The target is a response regulator from Planctomycetota.

Target sequence: MAEPKLILIIDDDREIASTLQAVLQHAGYRVALAPNGMEGQRLIETLSPDLVITDMMMPRMGGFPVLEFIRTLAKKPRVIMITANEGGRHKAYAEMLGVDDYLRKPFPMEALVESVHRILAPLAEGEEPAPKKITRKKS

Starting nanobody, numbered sequentially: QWQLVESGGGLVQAGGSLRLSCTASGFTSGSYLMGWYRQTAGNEREWVAFINSEGLTPYADSVKGRFTISRDNAKNTVYLQMNSLKPEDTAVYYCAAEGENGEPESWGQGTPVTVSS

Predicted structure:
């Protein structure tokens, strides 16, 4: 019996967060929202989401401290980082911190949904190696 | 507010090596990325190498295998060892420290590096 997976979206842009929420809820997921990294970290602790989708650039606490916090957890959520930045530094660092996917805005919503499905497919993933999350590096 | 002091820039022949240092003072908090950007005339500042408090070291593709960043936590100093230097590495090198929002909050004054052929 499969329970709907919980996705936490951490993004200070309300329009983006609301759009992502609607798309992922339509795809069958439970979704929680946090407006910054501080609230995101708190909700990671209290809700134990299966996936965190975090923006990189946020006021008060950005996405990298959230990734660093996730690395300290015994049971880590899967992670997708999204950003408007083209800089290779942020991607390189996010990859070293172990994100499961990295998406540059703007991206097609279908690409996000496909990434979420691939990352959160526990029966197929639980018996087989996870799909390669590192596709092509450009800097 | 953080103060970053770079040193070690200069003139070097192609194929040579140079070591840059960046000493940070005045800041007391957070897990921060520290590292280097560089800027050539007429171009935007580009990142080179960074190091976090755990010792993770992302590098730009253009310098991988030639440059090494390291950190001496006791001295609060970050080093950039630049080997196999090319004329294309000629730039002003800036030390940077990033705050919690993932943006550079502090910059050094820059140290010029010139690689002659």
């Amino acid at each position: 019996m499969a329970e709907p997976k919980l996705i936490l979206i951490i993004d200070d842009d309300r329009e983006i967060a609301s759009t992502l929420q609607a798309v992922l809820q339509h795809a069958g997921y439970r979704v929680a929202l946090a407006p910054n990294g501080m609230e995101g970290q708190r909700l990671i602790e209290t809700l134990s989401p299966d996936l965190v989708i975090t923006d990189m650039m946020m006021p008060r606490m950005g996405g990298f401290p959230v990734l660093e916090f996730i690395r300290t957890l015994a049971k880590k959520p899967r992670v997708i980082m999204i950003t408007a930045n083209e800089g290779g530094r942020h991607k390189a660092y996010a990859e070293m911190l172990g994100v499961d996917d990295y998406l540059r805005k703007p991206f097609p919503m279908e690409a996000l949904v496909e990434s979420v499905h691939r990352i959160l497919a526990p029966l197929a993933e639980g018996e087989e190696p996870a799909p390669k999350k590192i596709t092509r590096k450009k800097s | 507010q953080w103060q970053l002091v770079e040193s070690g820039g200069g003139l070097v022949q192609a194929g040579g090596s140079l070591r840059l240092s960046c000493t940070a003072s005045g800041f007391t908090s957070g897990s921060y990325l520290m590292g280097w950007y560089r800027q050539t005339a007429g171009n935007e500042r580009e990142w080179v190498a960074f190091i976090n408090s755990e010792g993770l070291t992302p590098y730009a593709d253009s310098v991988k295998g030639r440059f090494t960043i390291s950190r001496d936590n006791a001295k609060n100093t970050v080093y950039l060892q630049m080997n196999s230097l090319k004329p294309e590495d000629t730039a002003v090198y800036y030390c940077a420290a990033e705050g919690e929002n993932g943006e550079p909050e502090s910059w050094g004054q820059g140290t010029p590096v010139t690689v002659s052929s």

All structures and binding effects described here are computed, not measured.

## Variant 1

Problem: The starting nanobody has no reliable pose, so its contacts are unknown. What does L56K+N101G, in CDR2 and CDR3, do?

Solution: It underperforms in silico, with no contacts to explain why. The starting design remains the parent.

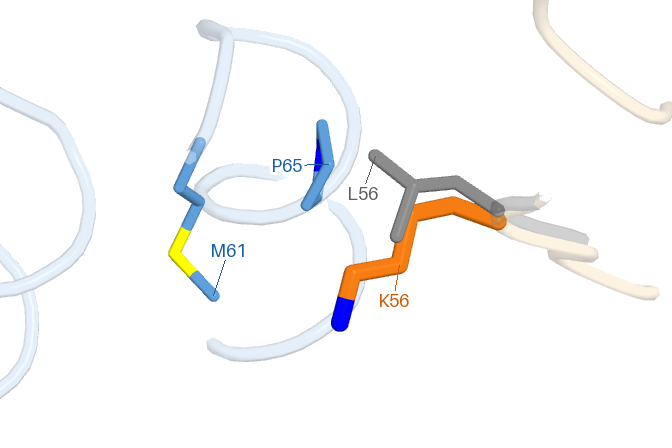
L56K near target M61 and P65, with the old binder overlaid on the new pose (old side chain gray, new orange, target blue). Dashes in these pictures mark polar contacts in a single prediction; the text goes by what most predictions agree on, which may be fewer bonds.

## Variant 2

Problem: G102A+E103D alters neighboring CDR3 residues with no known partners. Does it matter?

Solution: Predicted binding is essentially unchanged. The pose stays uncertain, and neither change is kept.

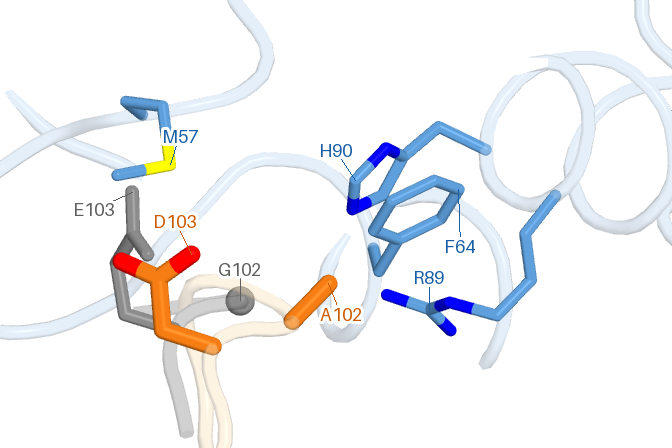
G102A+E103D beside target M57, F64, R89 and H90.

## Variant 3

Problem: L33 in CDR1 and E100 in CDR3 also lack assignable contacts. How does L33Y+E100R fare?

Solution: The calculation favors it, making it the parent. A pose emerges in which Y33 packs against and hydrogen-bonds to target E68, while R100 rests on target P65 and bonds backbone to backbone with G62. Tyrosine's hydroxyl may supply an anchor that leucine cannot, though either change could be responsible.

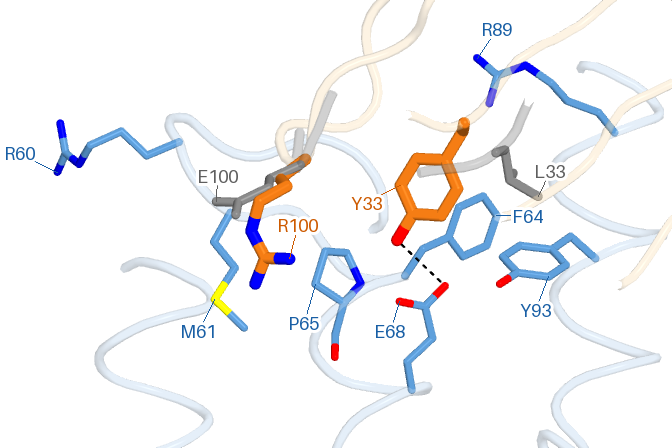
L33Y+E100R with target F64, P65 and E68.

## Variant 4

Problem: In CDR3, E98 forms a salt bridge with target R89, and R100 meets target G62 and P65. What follows from E98V+R100A?

Solution: Predicted binding weakens sharply, and the pose becomes unreliable. Valine cannot pair charges and alanine offers little packing, so both may contribute.

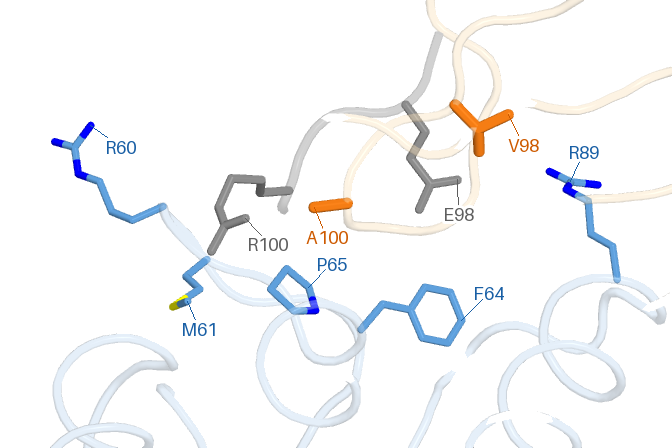
E98V+R100A near target R60, P65 and R89.

## Variant 5

Problem: In CDR2, N52 hydrogen-bonds to target Y93, and P58 lies against target A92, Y93 and M96. How does this helix receive N52F+P58Y?

Solution: The pair is strongly disfavored by the calculation. No dependable pose remains, perhaps because the rings crowd the helix and phenylalanine cannot replace the hydrogen bond.

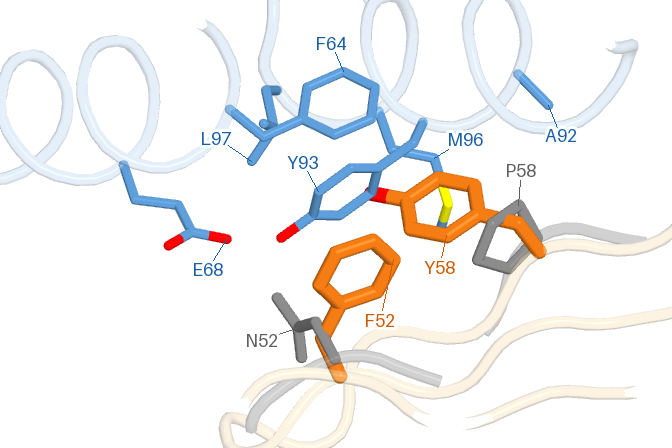
N52F+P58Y overlaid on the parent's pose, near target A92, Y93 and M96.

## Variant 6

Problem: E98 pairs with target R89, and E103 touches target M57. What happens when E98Q+E103I removes both charges?

Solution: The modelled interface deteriorates badly, leaving no trustworthy pose. Losing the salt bridge is a plausible cause, but its effect cannot be separated from that of E103I.

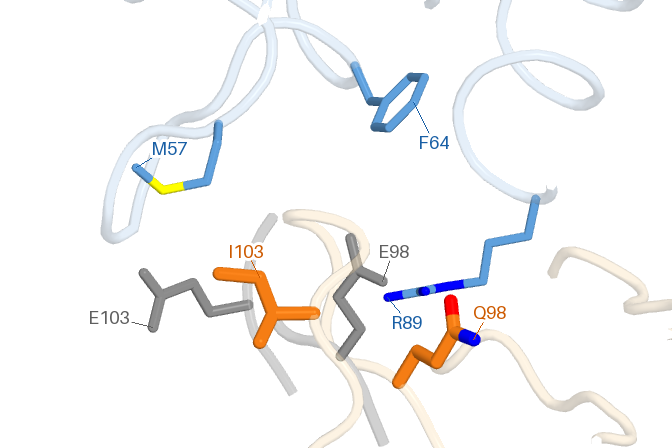
E98Q+E103I beside target M57, F64 and R89.

## Variant 7

Problem: The binder's T57 grazes target M96, and the G102 backbone hydrogen-bonds to target R89. What does T57A+G102M bring?

Solution: It is predicted to strengthen binding and becomes the parent. A57 still only grazes M96, but M102 packs against target F64, R89, H90 and Y93, with backbone bonds to R89 and H90. Flexible methionine plausibly fills space that glycine left empty, although it is not tested alone. Nearby, E103 gains a salt bridge to target R89 and N101 reaches target M57 and M58, while R100 loses its backbone bond.

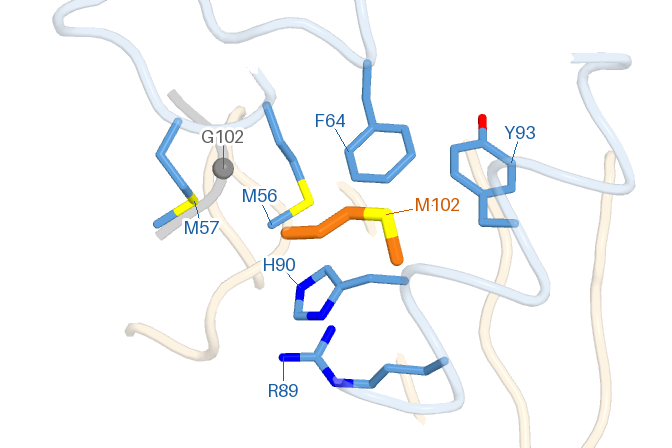
G102M among target F64, R89, H90 and Y93.

## Variant 8

Problem: A57 brushes target M96, and P104 in CDR3 brushes target R89. How do the larger side chains of A57L+P104W fare?

Solution: They underperform heavily in silico. The binder cannot be placed reliably, possibly because of the added bulk or because proline helped shape the loop.

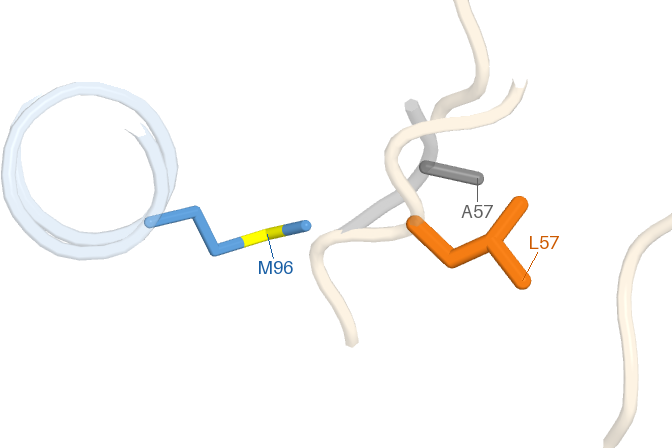
A57L next to target M96.

## Variant 9

Problem: Y33 contacts target E68 and Y93, and F50 in CDR2 also leans on Y93. What comes of adding charges with Y33R+F50E?

Solution: Binding is predicted to weaken greatly, and the pose is no longer clear. Arginine might suit E68, but glutamate is probably a poor substitute for a ring against Y93.

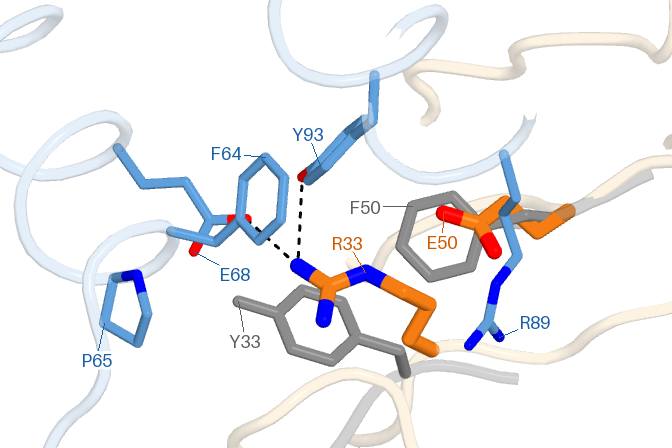
Y33R+F50E near target E68, R89 and Y93.

## Variant 10

Problem: Y33G+F50L replaces those same partners of target E68 and Y93 with smaller residues. What is the effect?

Solution: The calculation finds little difference, and the parent stays. G33 makes no steady contact, while L50 still packs on Y93. New bonds from N101 to the target backbone at M56 and G63 may offset the losses, which include the E98 salt bridge.

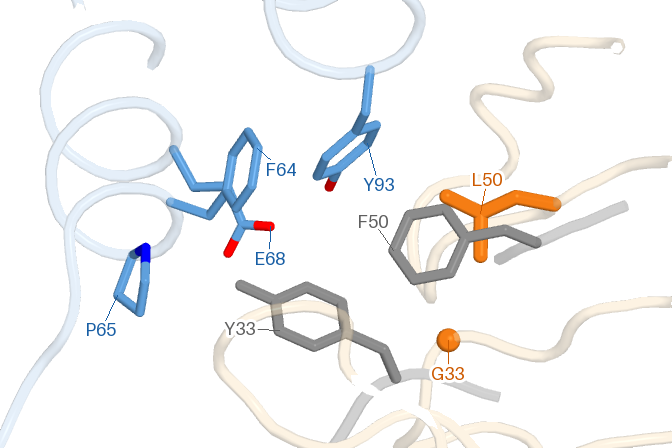
Y33G+F50L with target F64, E68 and Y93.

## Variant 11

Problem: N52 hydrogen-bonds to target Y93, while R100 now only skims target R60, M61, G62 and P65. What does the hydrophobic pair N52I+R100L do?

Solution: The modelled interface deteriorates severely, with no convincing pose. Since R100 touched so little, the missing N52 bond is the likelier cause.

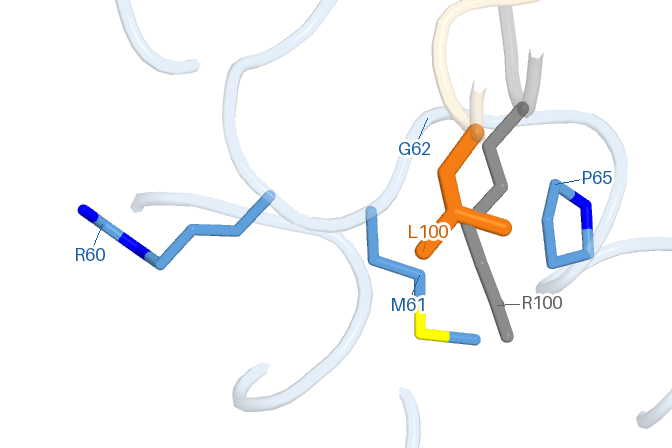
R100L beside target R60, M61, G62 and P65.

## Variant 12

Problem: E98 bridges to target R89, and N101 touches target M57 and bonds to the M58 backbone. How does E98H+N101W compare?

Solution: The calculation strongly disfavors it and settles on no firm pose. Histidine lacks the negative charge, and tryptophan may be too large for this target loop.

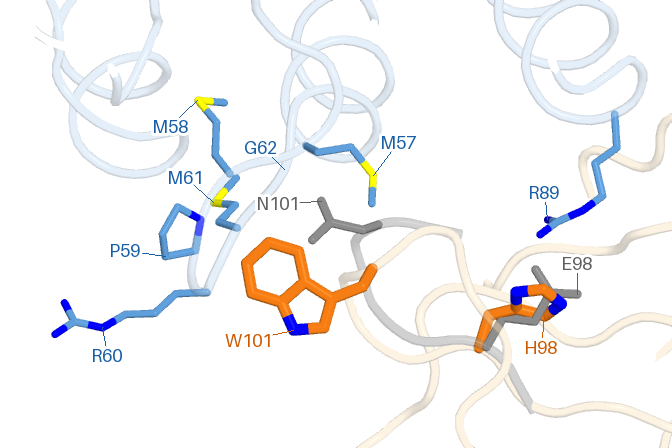
E98H+N101W overlaid on the parent's pose, near target M57, M58 and R89.

## Variant 13

Problem: N52S+E98R changes the polar partners of target Y93 and R89. What happens?

Solution: Predicted binding is far weaker, and the placement is uncertain. Serine may be too short to reach Y93, while arginine probably repels R89.

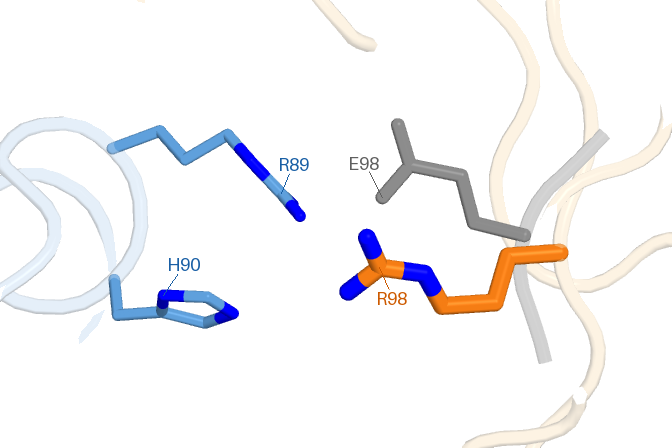
E98R overlaid on the parent's pose, beside target R89 and H90.

## Variant 14

Problem: Y33 bonds to target E68 and, like F50, packs on target Y93. Where does Y33Q+F50L land?

Solution: It underperforms the parent in silico. Q33 hydrogen-bonds to E68 and Y93, and L50 keeps its packing, but N101 loses its bond to target M58. Because F50L was tolerated alongside glycine, glutamine appears to be the liability, perhaps by shifting the neighboring loops.

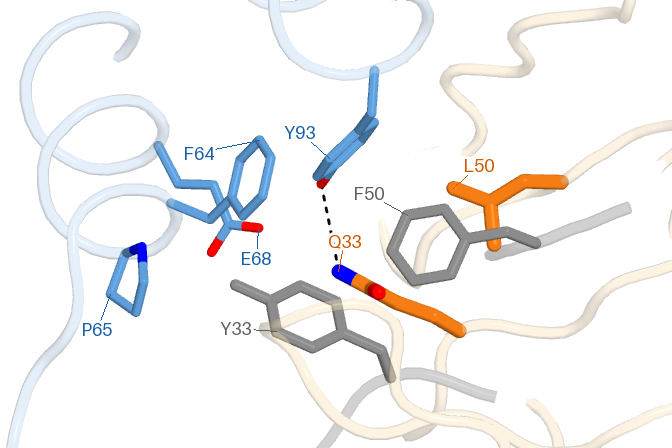
Y33Q+F50L near target F64, E68 and Y93.

## Variant 15

Problem: P58 sits against target A92, Y93 and M96, and R100 lightly touches target R60 through G62 and P65. What does P58I+R100Y do?

Solution: It outperforms in silico and is carried forward. I58 meets the same helix residues, Y100 packs on P65, and both E103 and the N101 backbone gain bonds to target H90, although the E98 salt bridge goes. Isoleucine may fit the helix more snugly, and tyrosine's ring may suit the target's proline, but neither effect is isolated.

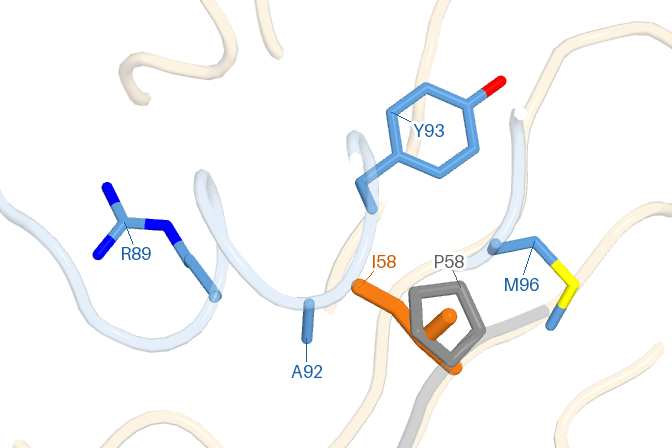
P58I against target A92, Y93 and M96.

## Variant 16

Problem: The binder's L56 and I58 both cover target Y93 and M96, and I58 also reaches A92. How does L56V+I58Y fare?

Solution: The modelled interface deteriorates greatly. V56 retains only M96 and Y58 only A92, suggesting that valine is too short and tyrosine poorly shaped for this patch. The E98 salt bridge returns without rescuing the variant.

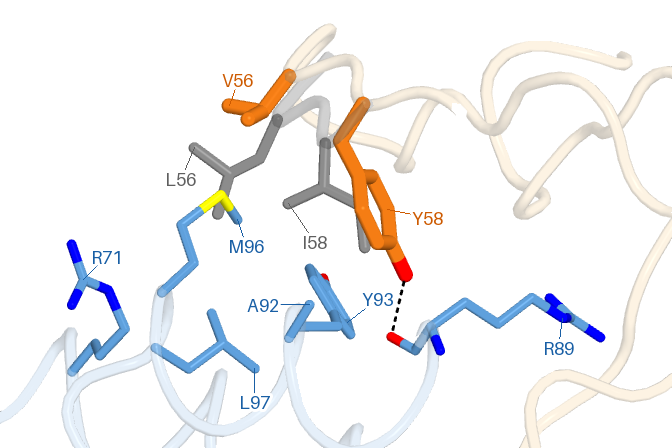
L56V+I58Y beside target A92, Y93 and M96.

## Variant 17

Problem: Y100 rests on target P65, and M102 lies among target F64, R89, H90 and Y93. What results from Y100V+M102W?

Solution: It is heavily disfavored by the calculation. V100 hardly reaches the target, and although W102 keeps the same packing partners, binder positions 101 through 103 all lose their bonds to H90. The bulky indole may push the loop out of position.

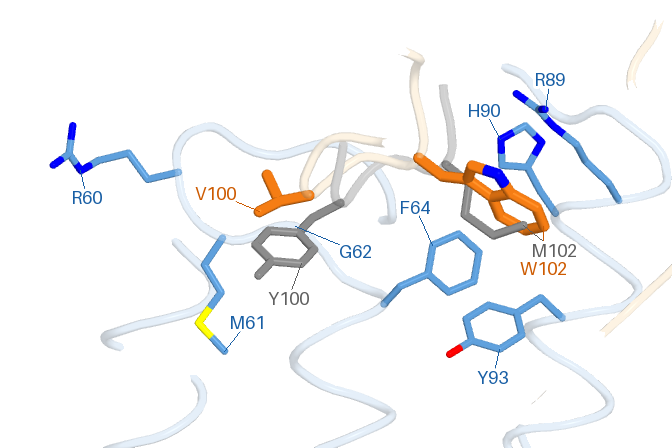
Y100V+M102W near target F64, R89, H90 and Y93.

## What the predictions favor

The best design is variant 15, carrying L33Y+T57A+P58I+E100Y+G102M. It far outperforms the start in silico, and its interface is modelled with moderate confidence.

Final sequence: QWQLVESGGGLVQAGGSLRLSCTASGFTSGSYYMGWYRQTAGNEREWVAFINSEGLAIYADSVKGRFTISRDNAKNTVYLQMNSLKPEDTAVYYCAAEGYNMEPESWGQGTPVTVSS

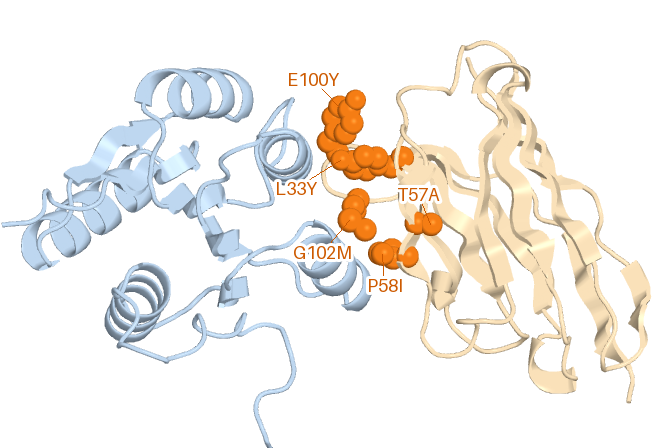
The final complex, with the target pale blue, the binder pale orange and side chains that differ from the start as orange spheres.

The predictions favor hydrophobic cover for target A92, Y93 and M96, supplied by binder F50, L56 and I58, with N52 hydrogen-bonding to Y93. In CDR3, they favor an aromatic ring at 100 against target P65, a flexible methionine at 102 between target F64 and the R89 helix, and polar residues at 101 and 103 in a loop that bonds to target H90. Y33 pairs with target E68, though glycine is tolerated there alongside F50L.

Binder E98 is best retained: its salt bridge comes and goes, but every variant replacing it is strongly disfavored. Because changes came in pairs, the other cautions are also inferences: avoid replacing N52, charging positions 33 and 50 together, or putting tyrosine at 58 or tryptophan at 101, 102 or 104.